# Shaping a nanobody against TerA

The starting design was a 121-residue nanobody modelled against the tellurite resistance protein TerA from Streptosporangiaceae. All structures and binding outcomes here were computed from models, not measured.

Target sequence: MAEQRRVTLTKDAPRMDIPRENGRMRVNLTWNSTGSSPIDLDLCCLWELTDGSRGCVQALGGKFRVPRDGDDPVIALDRDERAGGPEGENMTIDMARAHLISRVLVFAYIYHGVPNWAAANGVATIHPVSGPPIEVPLDGADPRARVCAMFMLRNTGGRLAIRREVRYFTRGHRQMDATYKWGLTWRPGIKRTP

Starting nanobody: QVQLQESGGGLVQPGGSLRLSCAASGRTLSNSTMSWFRQAPGKEREFVAVAGVRSDNIFYADSVQGRFTVSRDDAKNTVYLQMNSLKPEDTAVYYCAILRFSDPTRLKEYWGQGTQVTVSS

Computed backbone of the complex, before any changes:
């Protein structure tokens, strides 16, 4: 009864589909940032559009949105995280333009600090246009990895398929990219602010 | 400059078929998402079908899955929507849209003027 207002994806129940609906879907990442060795997680994604283009949205290298120009990004990092403390980081996806999206891999990255995913107790929460929030708790299975691929979104026609990933990559972005076959070129970068 | 012209709309009885075409003039469409939307009176425009660049990026709204087929002929700069088993709720103005990511900094959208499809007995 309590979970009627939310859904949790687990290893045993890793998938669900939601209907396509116009509006903004929000992805939130929260984590425990207290303690003696605080961790700074960044919310990011790899994206592929239906025209075959591919890229990344992340603060590292200043890639806050796709497209980078114009007033209406398809995917954007929400800049409110710089003002809000415990609310974590947010990303929005414009579902009115979901026909442009082939797949999106949402991941978390540790920019500063010694990795400690077990202590972070991270949770990714998907807020669809309508319906209950969908949670993907991170289990900290590889506490020393620098990247965790949290979940995949795929366009399947009239619906979006959501699949829990929660996979850790000790060799970072390049290992994740190779595993999911995104084919991007990765260069060292500096985390930027808008 | 891309201009889009839809054709093939009309009046049809329930259970009938129509084939919509959308011809693009100007530049080639080989690196573009090609899609169909529709808008019934008093309703918001809704997604119908998309034909992406790769064949595994062809998607349909649930309401038309199995009845409508989108295809593209890049050599003719044309996208088609074959509509079978038409129902009165398919009555709408159908719009062709072409969306192209000209580079990672800008998305360009092109829309046609629409073609009316009316399904009534």
């Amino acid at each position: 009864m309590a979970e009627q207002r939310r859904v949790t994806l687990t290893k045993d129940a890793p998938r669900m589909d939601i209907p396509r609906e116009n509006g903004r879907m929000r992805v939130n990442l929260t984590w425990n940032s207290t303690g003696s060795s605080p961790i700074d997680l960044d919310l990011c994604c790899l994206w592929e559009l239906t025209d075959g283009s591919r890229g990344c949205v992340q603060a590292l290298g200043g890639k806050f949105r796709v497209p980078r120009d114009g007033d209406d990004p398809v995917i954007a990092l929400d800049r409110d995280e710089r003002a809000g403390g415990p609310e974590g980081e947010n990303m929005t996806i414009d579902m009115a333009r979901a026909h442009l999206i082939s797949r999106v891999l949402v991941f978390a990255y540790i920019y500063h600090g010694v990795p400690n995913w077990a202590a972070a107790n991270g949770v990714a929460t998907i807020h669809p246009v309508s319906g209950p929030p969908i949670e993907v708790p991170l289990d900290g299975a590889d506490p020393r990895a620098r990247v965790c691929a949290m979940f995949m979104l795929r366009n399947t026609g009239g619906r979006l398929a959501i699949r829990r990933e929660v996979r850790y990559f000790t060799r970072g972005h390049r290992q994740m990219d190779a595993t999911y076959k995104w084919g991007l070129t990765w260069r060292p970068g500096i985390k930027r602010t808008p | 400059q891309v201009q889009l012209q839809e054709s093939g709309g009309g009046l049809v009885q329930p259970g009938g078929s129509l084939r919509l075409s959308c011809a693009a003039s100007g530049r080639t469409l080989s690196n573009s998402t090609m899609s169909w939307f529709r808008q019934a009176p008093g309703k918001e425009r809704e997604f119908v079908a998309v034909a992406g660049v790769r064949s595994d990026n062809i998607f349909y709204a649930d309401s038309v899955q199995g009845r409508f087929t989108v295809s593209r002929d890049d050599a003719k700069n044309t996208v088609y929507l074959q509509m079978n088993s038409l129902k009165p709720e398919d009555t709408a103005v159908y719009y062709c849209a072409i969306l192209r990511f000209s580079d990672p900094t800008r998305l360009k959208e092109y829309w046609g003027q629409g073609t009316q499809v009316t399904v009534s007995s």

Numbering runs sequentially along each chain, without an antibody scheme. The binder's CDR1 and CDR2 met the target's T50–D51 loop, and CDR2 and the adjoining framework reached along target N155–R159. Binder F37, F47 and V50 gathered around the target's helical H99, while CDR3 lay against target L49, L100 and the V66–D69 loop. Each candidate was made from the best design so far, the incumbent, and compared with it.

## Candidate 1

F59I/T105I changed CDR2's F59, which lay against target T50 and N155–G157, and CDR3's T105, which touched target R68 and D69. With these mutations in place, the binder was predicted to underperform the incumbent by far. I59 reached only target N155, I105 kept its backbone bond to target D69, and binder Y60 lost its bond to target G158. Isoleucine probably covered this loop less well than a flat ring.

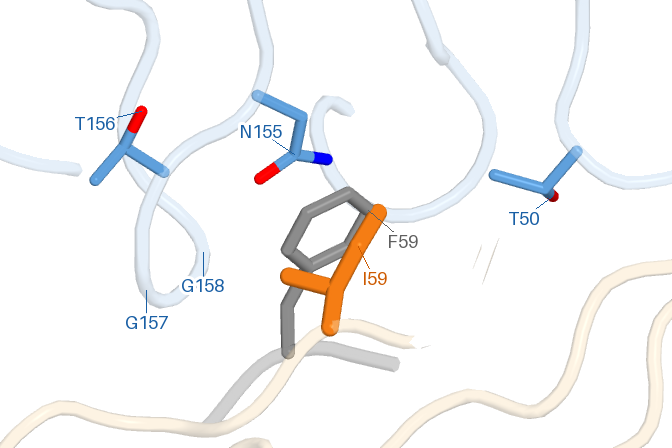
F59I beside target T50 and N155–G158, with the old side chain gray, the new one orange and target residues blue. Only one of the repeated predictions is pictured each time, with dashes for its possible hydrogen bonds; some don't hold up in repeat predictions, and the text doesn't count them.

## Candidate 2

T33L/S35A/N57S/F101Y altered CDR1's T33, hydrogen-bonded to target T50 and D51; S35, grazing target H99; N57, bonded to target S102; and F101, resting on target W47, L49, V66 and P67. The predicted outcome was a large loss of affinity. No reliable pose emerged, although leucine's inability to replace the T33 hydroxyl is one plausible cause.

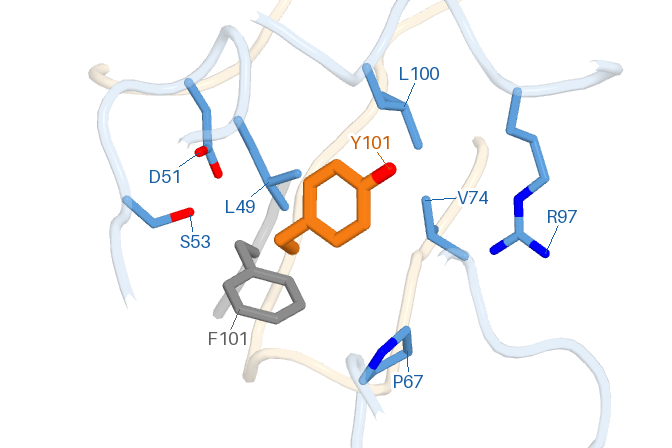
F101Y, overlaid on the earlier pose, near target L49, D51, P67 and V74.

## Candidate 3

R54N/F101Y removed CDR2's salt bridge to target E48 and added a hydroxyl to the ring at 101. The pair pushed predicted binding downward. N54 found no steady partner, and Y101 lost target L49. Either loss may have outweighed the relief of no longer holding an arginine near the target's own R54.

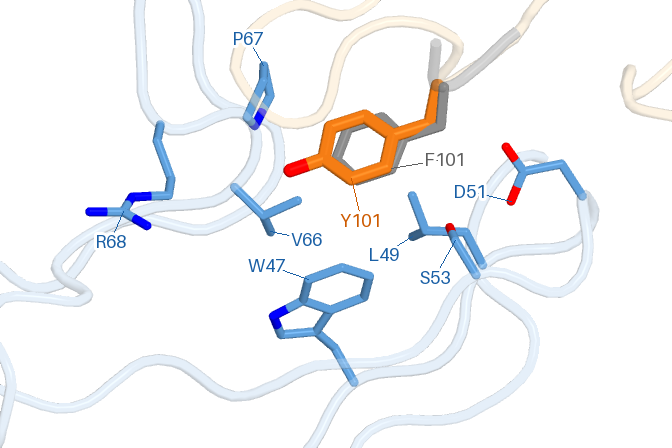
F101Y beside target W47, L49, V66 and P67.

## Candidate 4

S35N/V50Y/F59L/F101W enlarged the binder's S35 and V50, both beside target H99, and exchanged the rings lying on target N155–G157 and L49. In the model, this appeared to leave the binder much worse at binding. Its placement was uncertain. Crowding by tyrosine or tryptophan was possible, but no mutation could be singled out.

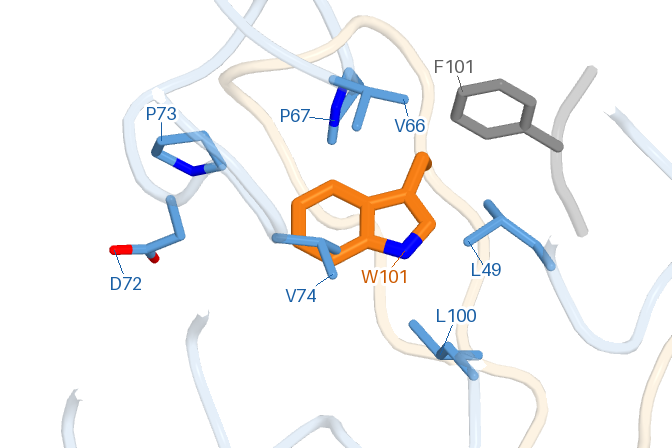
F101W, overlaid on the earlier pose, near target L49, V66, P67 and V74.

## Candidate 5

G52H/F59V gave a side chain to a CDR2 glycine that skimmed target T50, and shortened F59 on the target's N155–G157 stretch. With both in place, the binder fell far below the incumbent in predicted affinity. The model could not settle on a pose. Histidine may have lacked room, and valine offered little covering surface.

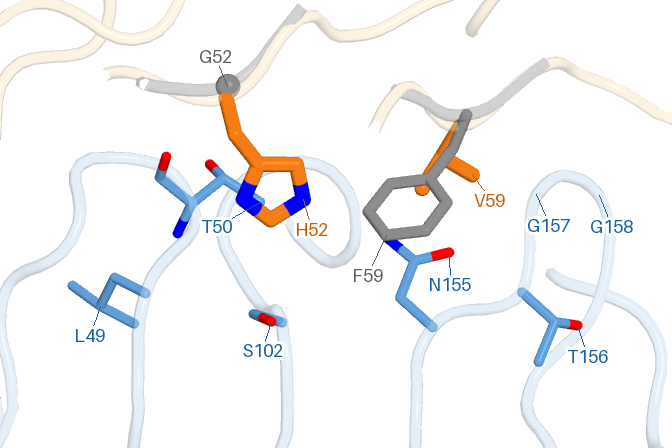
G52H/F59V, overlaid on the earlier pose, near target T50 and N155–G158.

## Candidate 6

S32K/N57D/R106E/L107F changed binder S32, marginal to target D51; N57, bonded to target S102; R106, marginal to target P67 and D69; and L107, seated on target P67 and L100. The prediction was a steep drop in affinity. D57 kept its bond, K32 and E106 contributed little, and F107 moved from target L100 toward L49 and V74. The new charges or the bulkier ring may have been responsible.

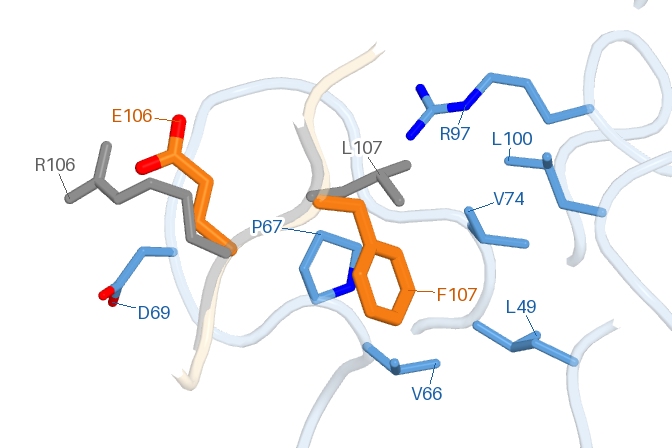
R106E/L107F beside target L49, P67, D69 and V74.

## Candidate 7

G52H/P104Q/L107I/E109D combined the glycine beside target T50 with CDR3 positions: P104, backbone-bonded to target R68; L107, on target P67 and L100; and E109, brushing target R97. The set drove predicted binding sharply downward. No dependable pose was found. G52H, shared with candidate 5, was a suspect but was never tested alone.

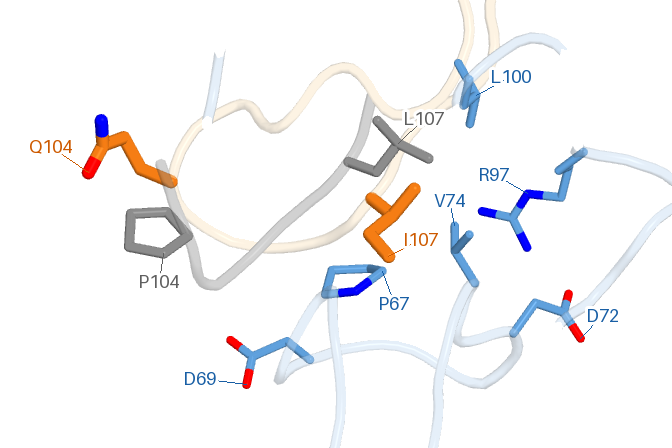
P104Q/L107I, overlaid on the earlier pose, near target P67, D69, R97 and L100.

## Candidate 8

L99R/F101L/T105I/L107V reworked CDR3 where it met target H99 and L100, the L49 patch, and P67–D69. In the model, the binder appeared worse at binding. R99 sat near target R97, probably repelling it. L101 and V107 covered less of the target, and the backbone bonds from binder 104 and 105 disappeared.

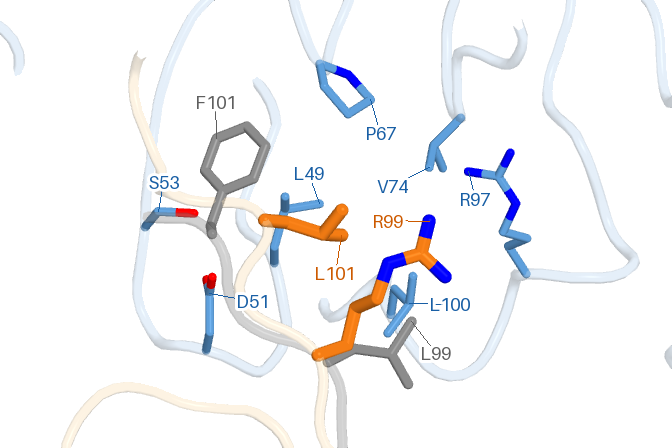
L99R/F101L beside target L49, D51, R97 and L100.

## Candidate 9

N57R/F101I replaced the asparagine bonded to target S102 and the ring spanning target W47, L49, V66 and P67. So mutated, the binder was predicted to trail the incumbent by a wide margin. R57 gained a salt bridge to target E48 but gave up S102, while I101 touched only target L49 and D51. The new charge pair apparently did not repay the losses.

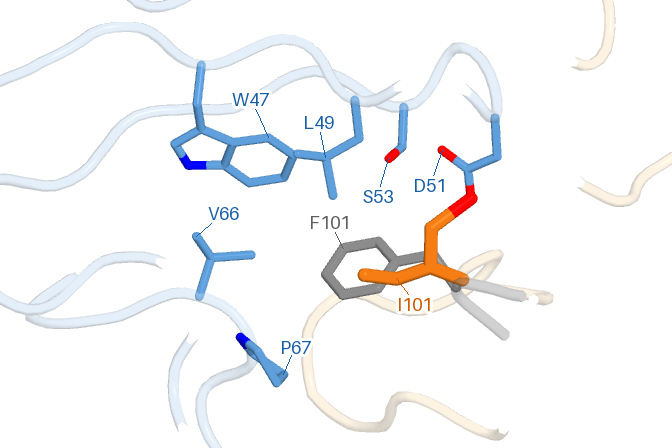
F101I beside target W47, L49, D51 and P67.

## Candidate 10

L99T/L107M changed two CDR3 leucines, the first against target H99 and L100, the second against target P67 and L100. The predicted outcome was a gain of affinity, and this became the incumbent. T99 retained target L100, and M107 spanned target P67 and R97. Flexible methionine may have fitted that surface better, but with contacts also lost around target T156 and G158, the gain was not fully explained.

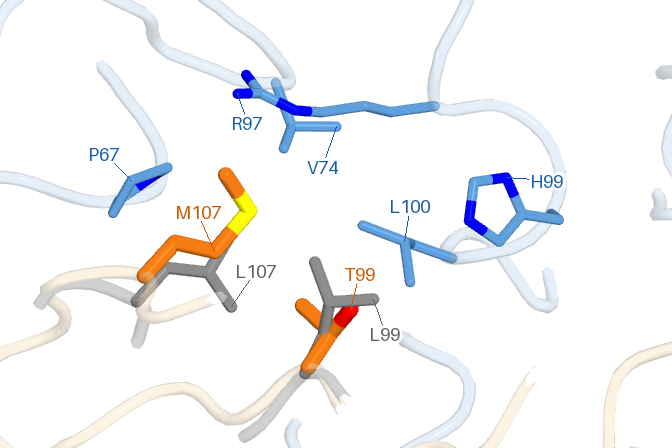
L99T/L107M beside target P67, R97, H99 and L100.

## Candidate 11

G52R/N57S enlarged the glycine beside target T50 and shortened the asparagine bonded to target S102. Together they sent predicted binding far downward. The pose was again unresolved, as with histidine at 52, suggesting that this position had little spare room.

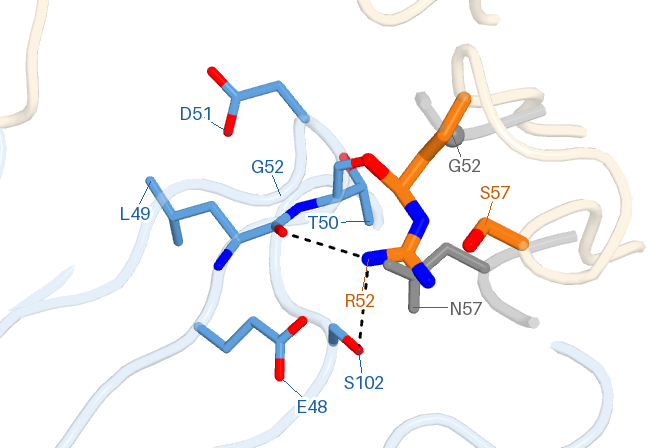
G52R/N57S near target E48, T50, D51 and S102.

## Candidate 12

T33D/V53I changed binder T33 and V53, both hydrogen-bonded to target T50 and touching D51. The modelled binder appeared much worse at binding. D33 kept the bond to target T50 but not to D51, and I53 lost its backbone bond. Binder N57 and F101 also lost bonds. A carboxylate beside the target's acidic D51 probably unsettled this network.

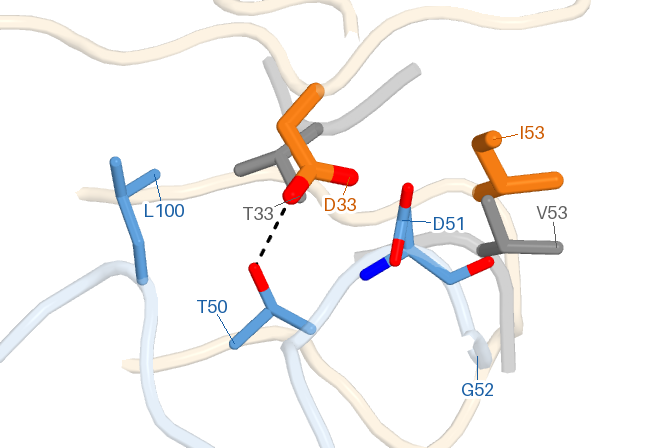
T33D/V53I beside target T50, D51 and L100.

## Candidate 13

T33K/T105I replaced the threonine bonded to target T50 and D51 and the one whose backbone held target D69. With these in place, the binder was expected to underperform the incumbent badly. No trustworthy pose resulted. Although lysine could complement target D51 in charge, it was probably too long for this site.

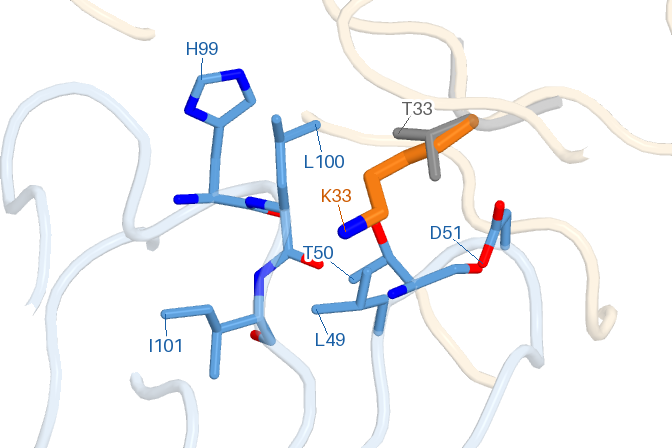
T33K, overlaid on the earlier pose, near target T50, D51 and L100.

## Candidate 14

T105L/R106F altered T105, backbone-bonded to target D69, and R106, at the fringe of target P67 and D69. The predicted outcome was essentially unchanged affinity, and the incumbent stayed. L105 made backbone bonds to target R68 and D69, while F106 remained peripheral. This stretch seemed to bind chiefly through its main chain.

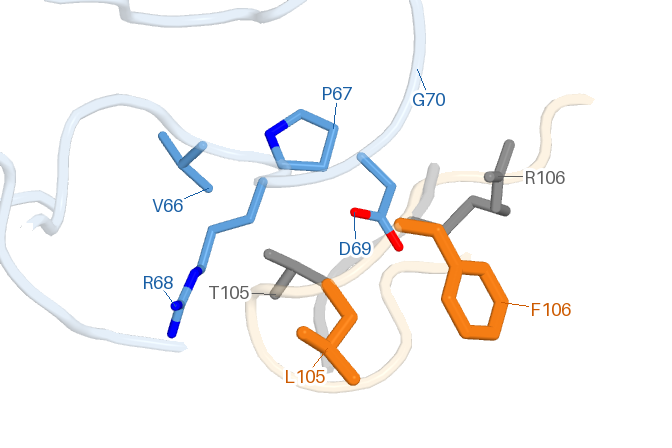
T105L/R106F beside target P67, R68 and D69.

## Candidate 15

L29I/F101I/D103G/P104G changed binder L29 and D103, neither in steady contact; F101, then on target L49, D51, P67 and V74; and P104, grazing target R68. The set pushed predicted binding upward and became the incumbent. I101 rested on target L49 and P67, G104 bonded to the target R68 backbone, and binder Y60 regained target G158. The glycines may have let CDR3 settle closer. F101I had also appeared in candidate 9, so its value probably depended on context.

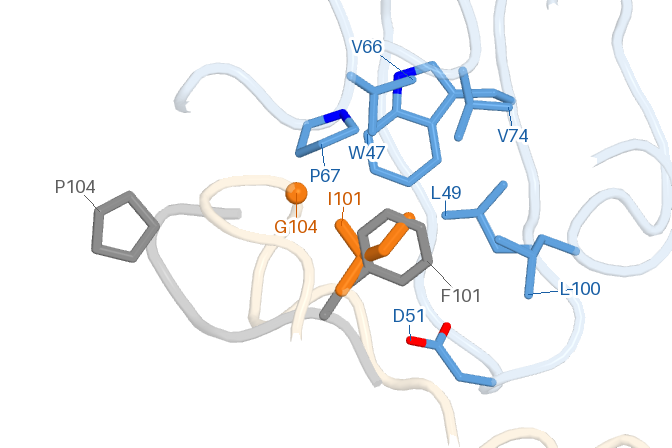
F101I/P104G beside target L49, D51, V66 and P67.

## Candidate 16

F59D/T99V replaced the ring on target N155–G157 and the threonine against target L100. In the model, this appeared to leave the binder worse at binding. V99 kept its contact. D59 formed a salt bridge to target R20 and hydrogen bonds to target N155 and G158, but binder Y60 and D62 let go of G158. These polar links apparently could not replace the ring's packing.

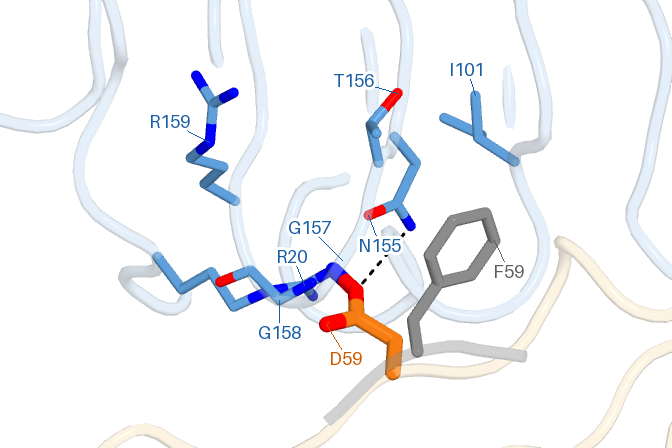
F59D beside target R20 and N155–R159.

## Candidate 17

I101L/G103Q changed the isoleucine on target L49 and P67 and a glycine without steady contacts. With both in place, the binder roughly matched the incumbent in predicted affinity and did not replace it. L101 also reached target W47 and V66, and Q103 bonded to target R68, while binder T105 lost its backbone bond there. Gains and losses seemed to cancel.

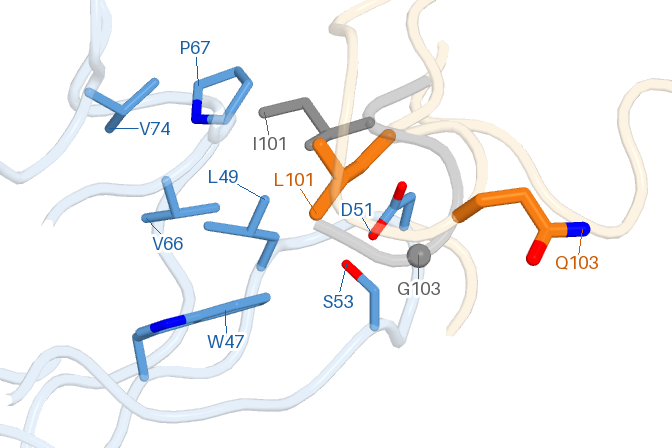
I101L/G103Q beside target W47, L49, V66 and P67.

## Candidate 18

T33E/V53P/R54M/G104S changed binder residues bonded, respectively, to target T50 and D51, T50, E48, and R68. The predicted outcome was a large loss of affinity. No pose could be assigned with confidence. Proline cannot donate a backbone hydrogen bond, methionine cannot form a salt bridge, and glutamate may have repelled target D51.

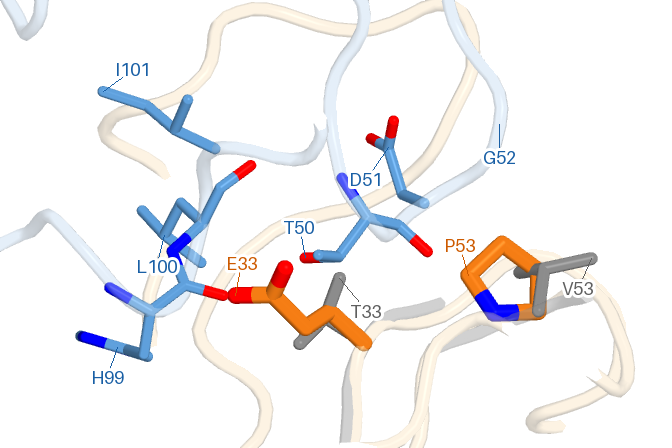
T33E/V53P, overlaid on the earlier pose, near target T50, D51 and L100.

## The resulting design

The best design was candidate 15, carrying L29I/L99T/F101I/D103G/P104G/L107M. Its modelled interface was confident, and it was predicted to bind far better than the start.

Final nanobody: QVQLQESGGGLVQPGGSLRLSCAASGRTISNSTMSWFRQAPGKEREFVAVAGVRSDNIFYADSVQGRFTVSRDDAKNTVYLQMNSLKPEDTAVYYCAITRISGGTRMKEYWGQGTQVTVSS

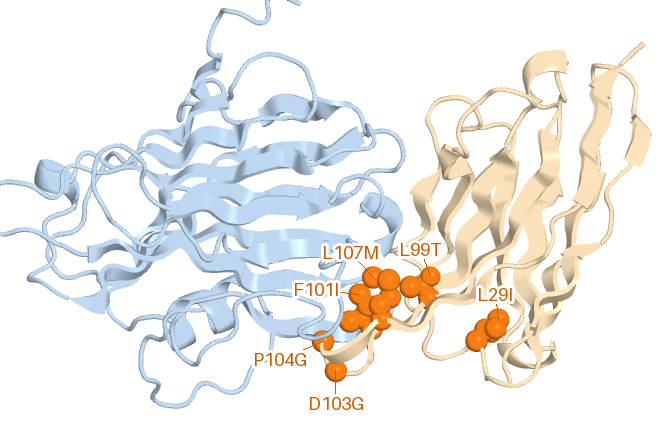
The final complex, with the target pale blue, the binder pale orange and side chains that differ from the start as orange spheres.

## What the target wants

The predictions favored keeping the binder's small polar T33 and side-chain-free G52 at target T50–D51, supported by the V53 backbone, N57 bonded to target S102, and R54 paired with target E48. They favored aromatic F59 on target N155–G157. Binder F37, F47 and V50 enclosed target H99, and Y60 and D62 held target G158–R159.

In CDR3, the favored combination was compact T99 against target L100, isoleucine or leucine at 101 on target L49 and P67, and methionine at 107 across target P67 and R97, with E109 pairing with that arginine. Binder G104 and T105 supplied backbone bonds to target R68–D69.

The models argued against bulk at binder 52, charged or larger residues at 33, loss of the ring at 59, and positive charge at 99. New salt bridges did not rescue candidates that gave up existing contacts. Because mutations always came in groups, these preferences remain inferences.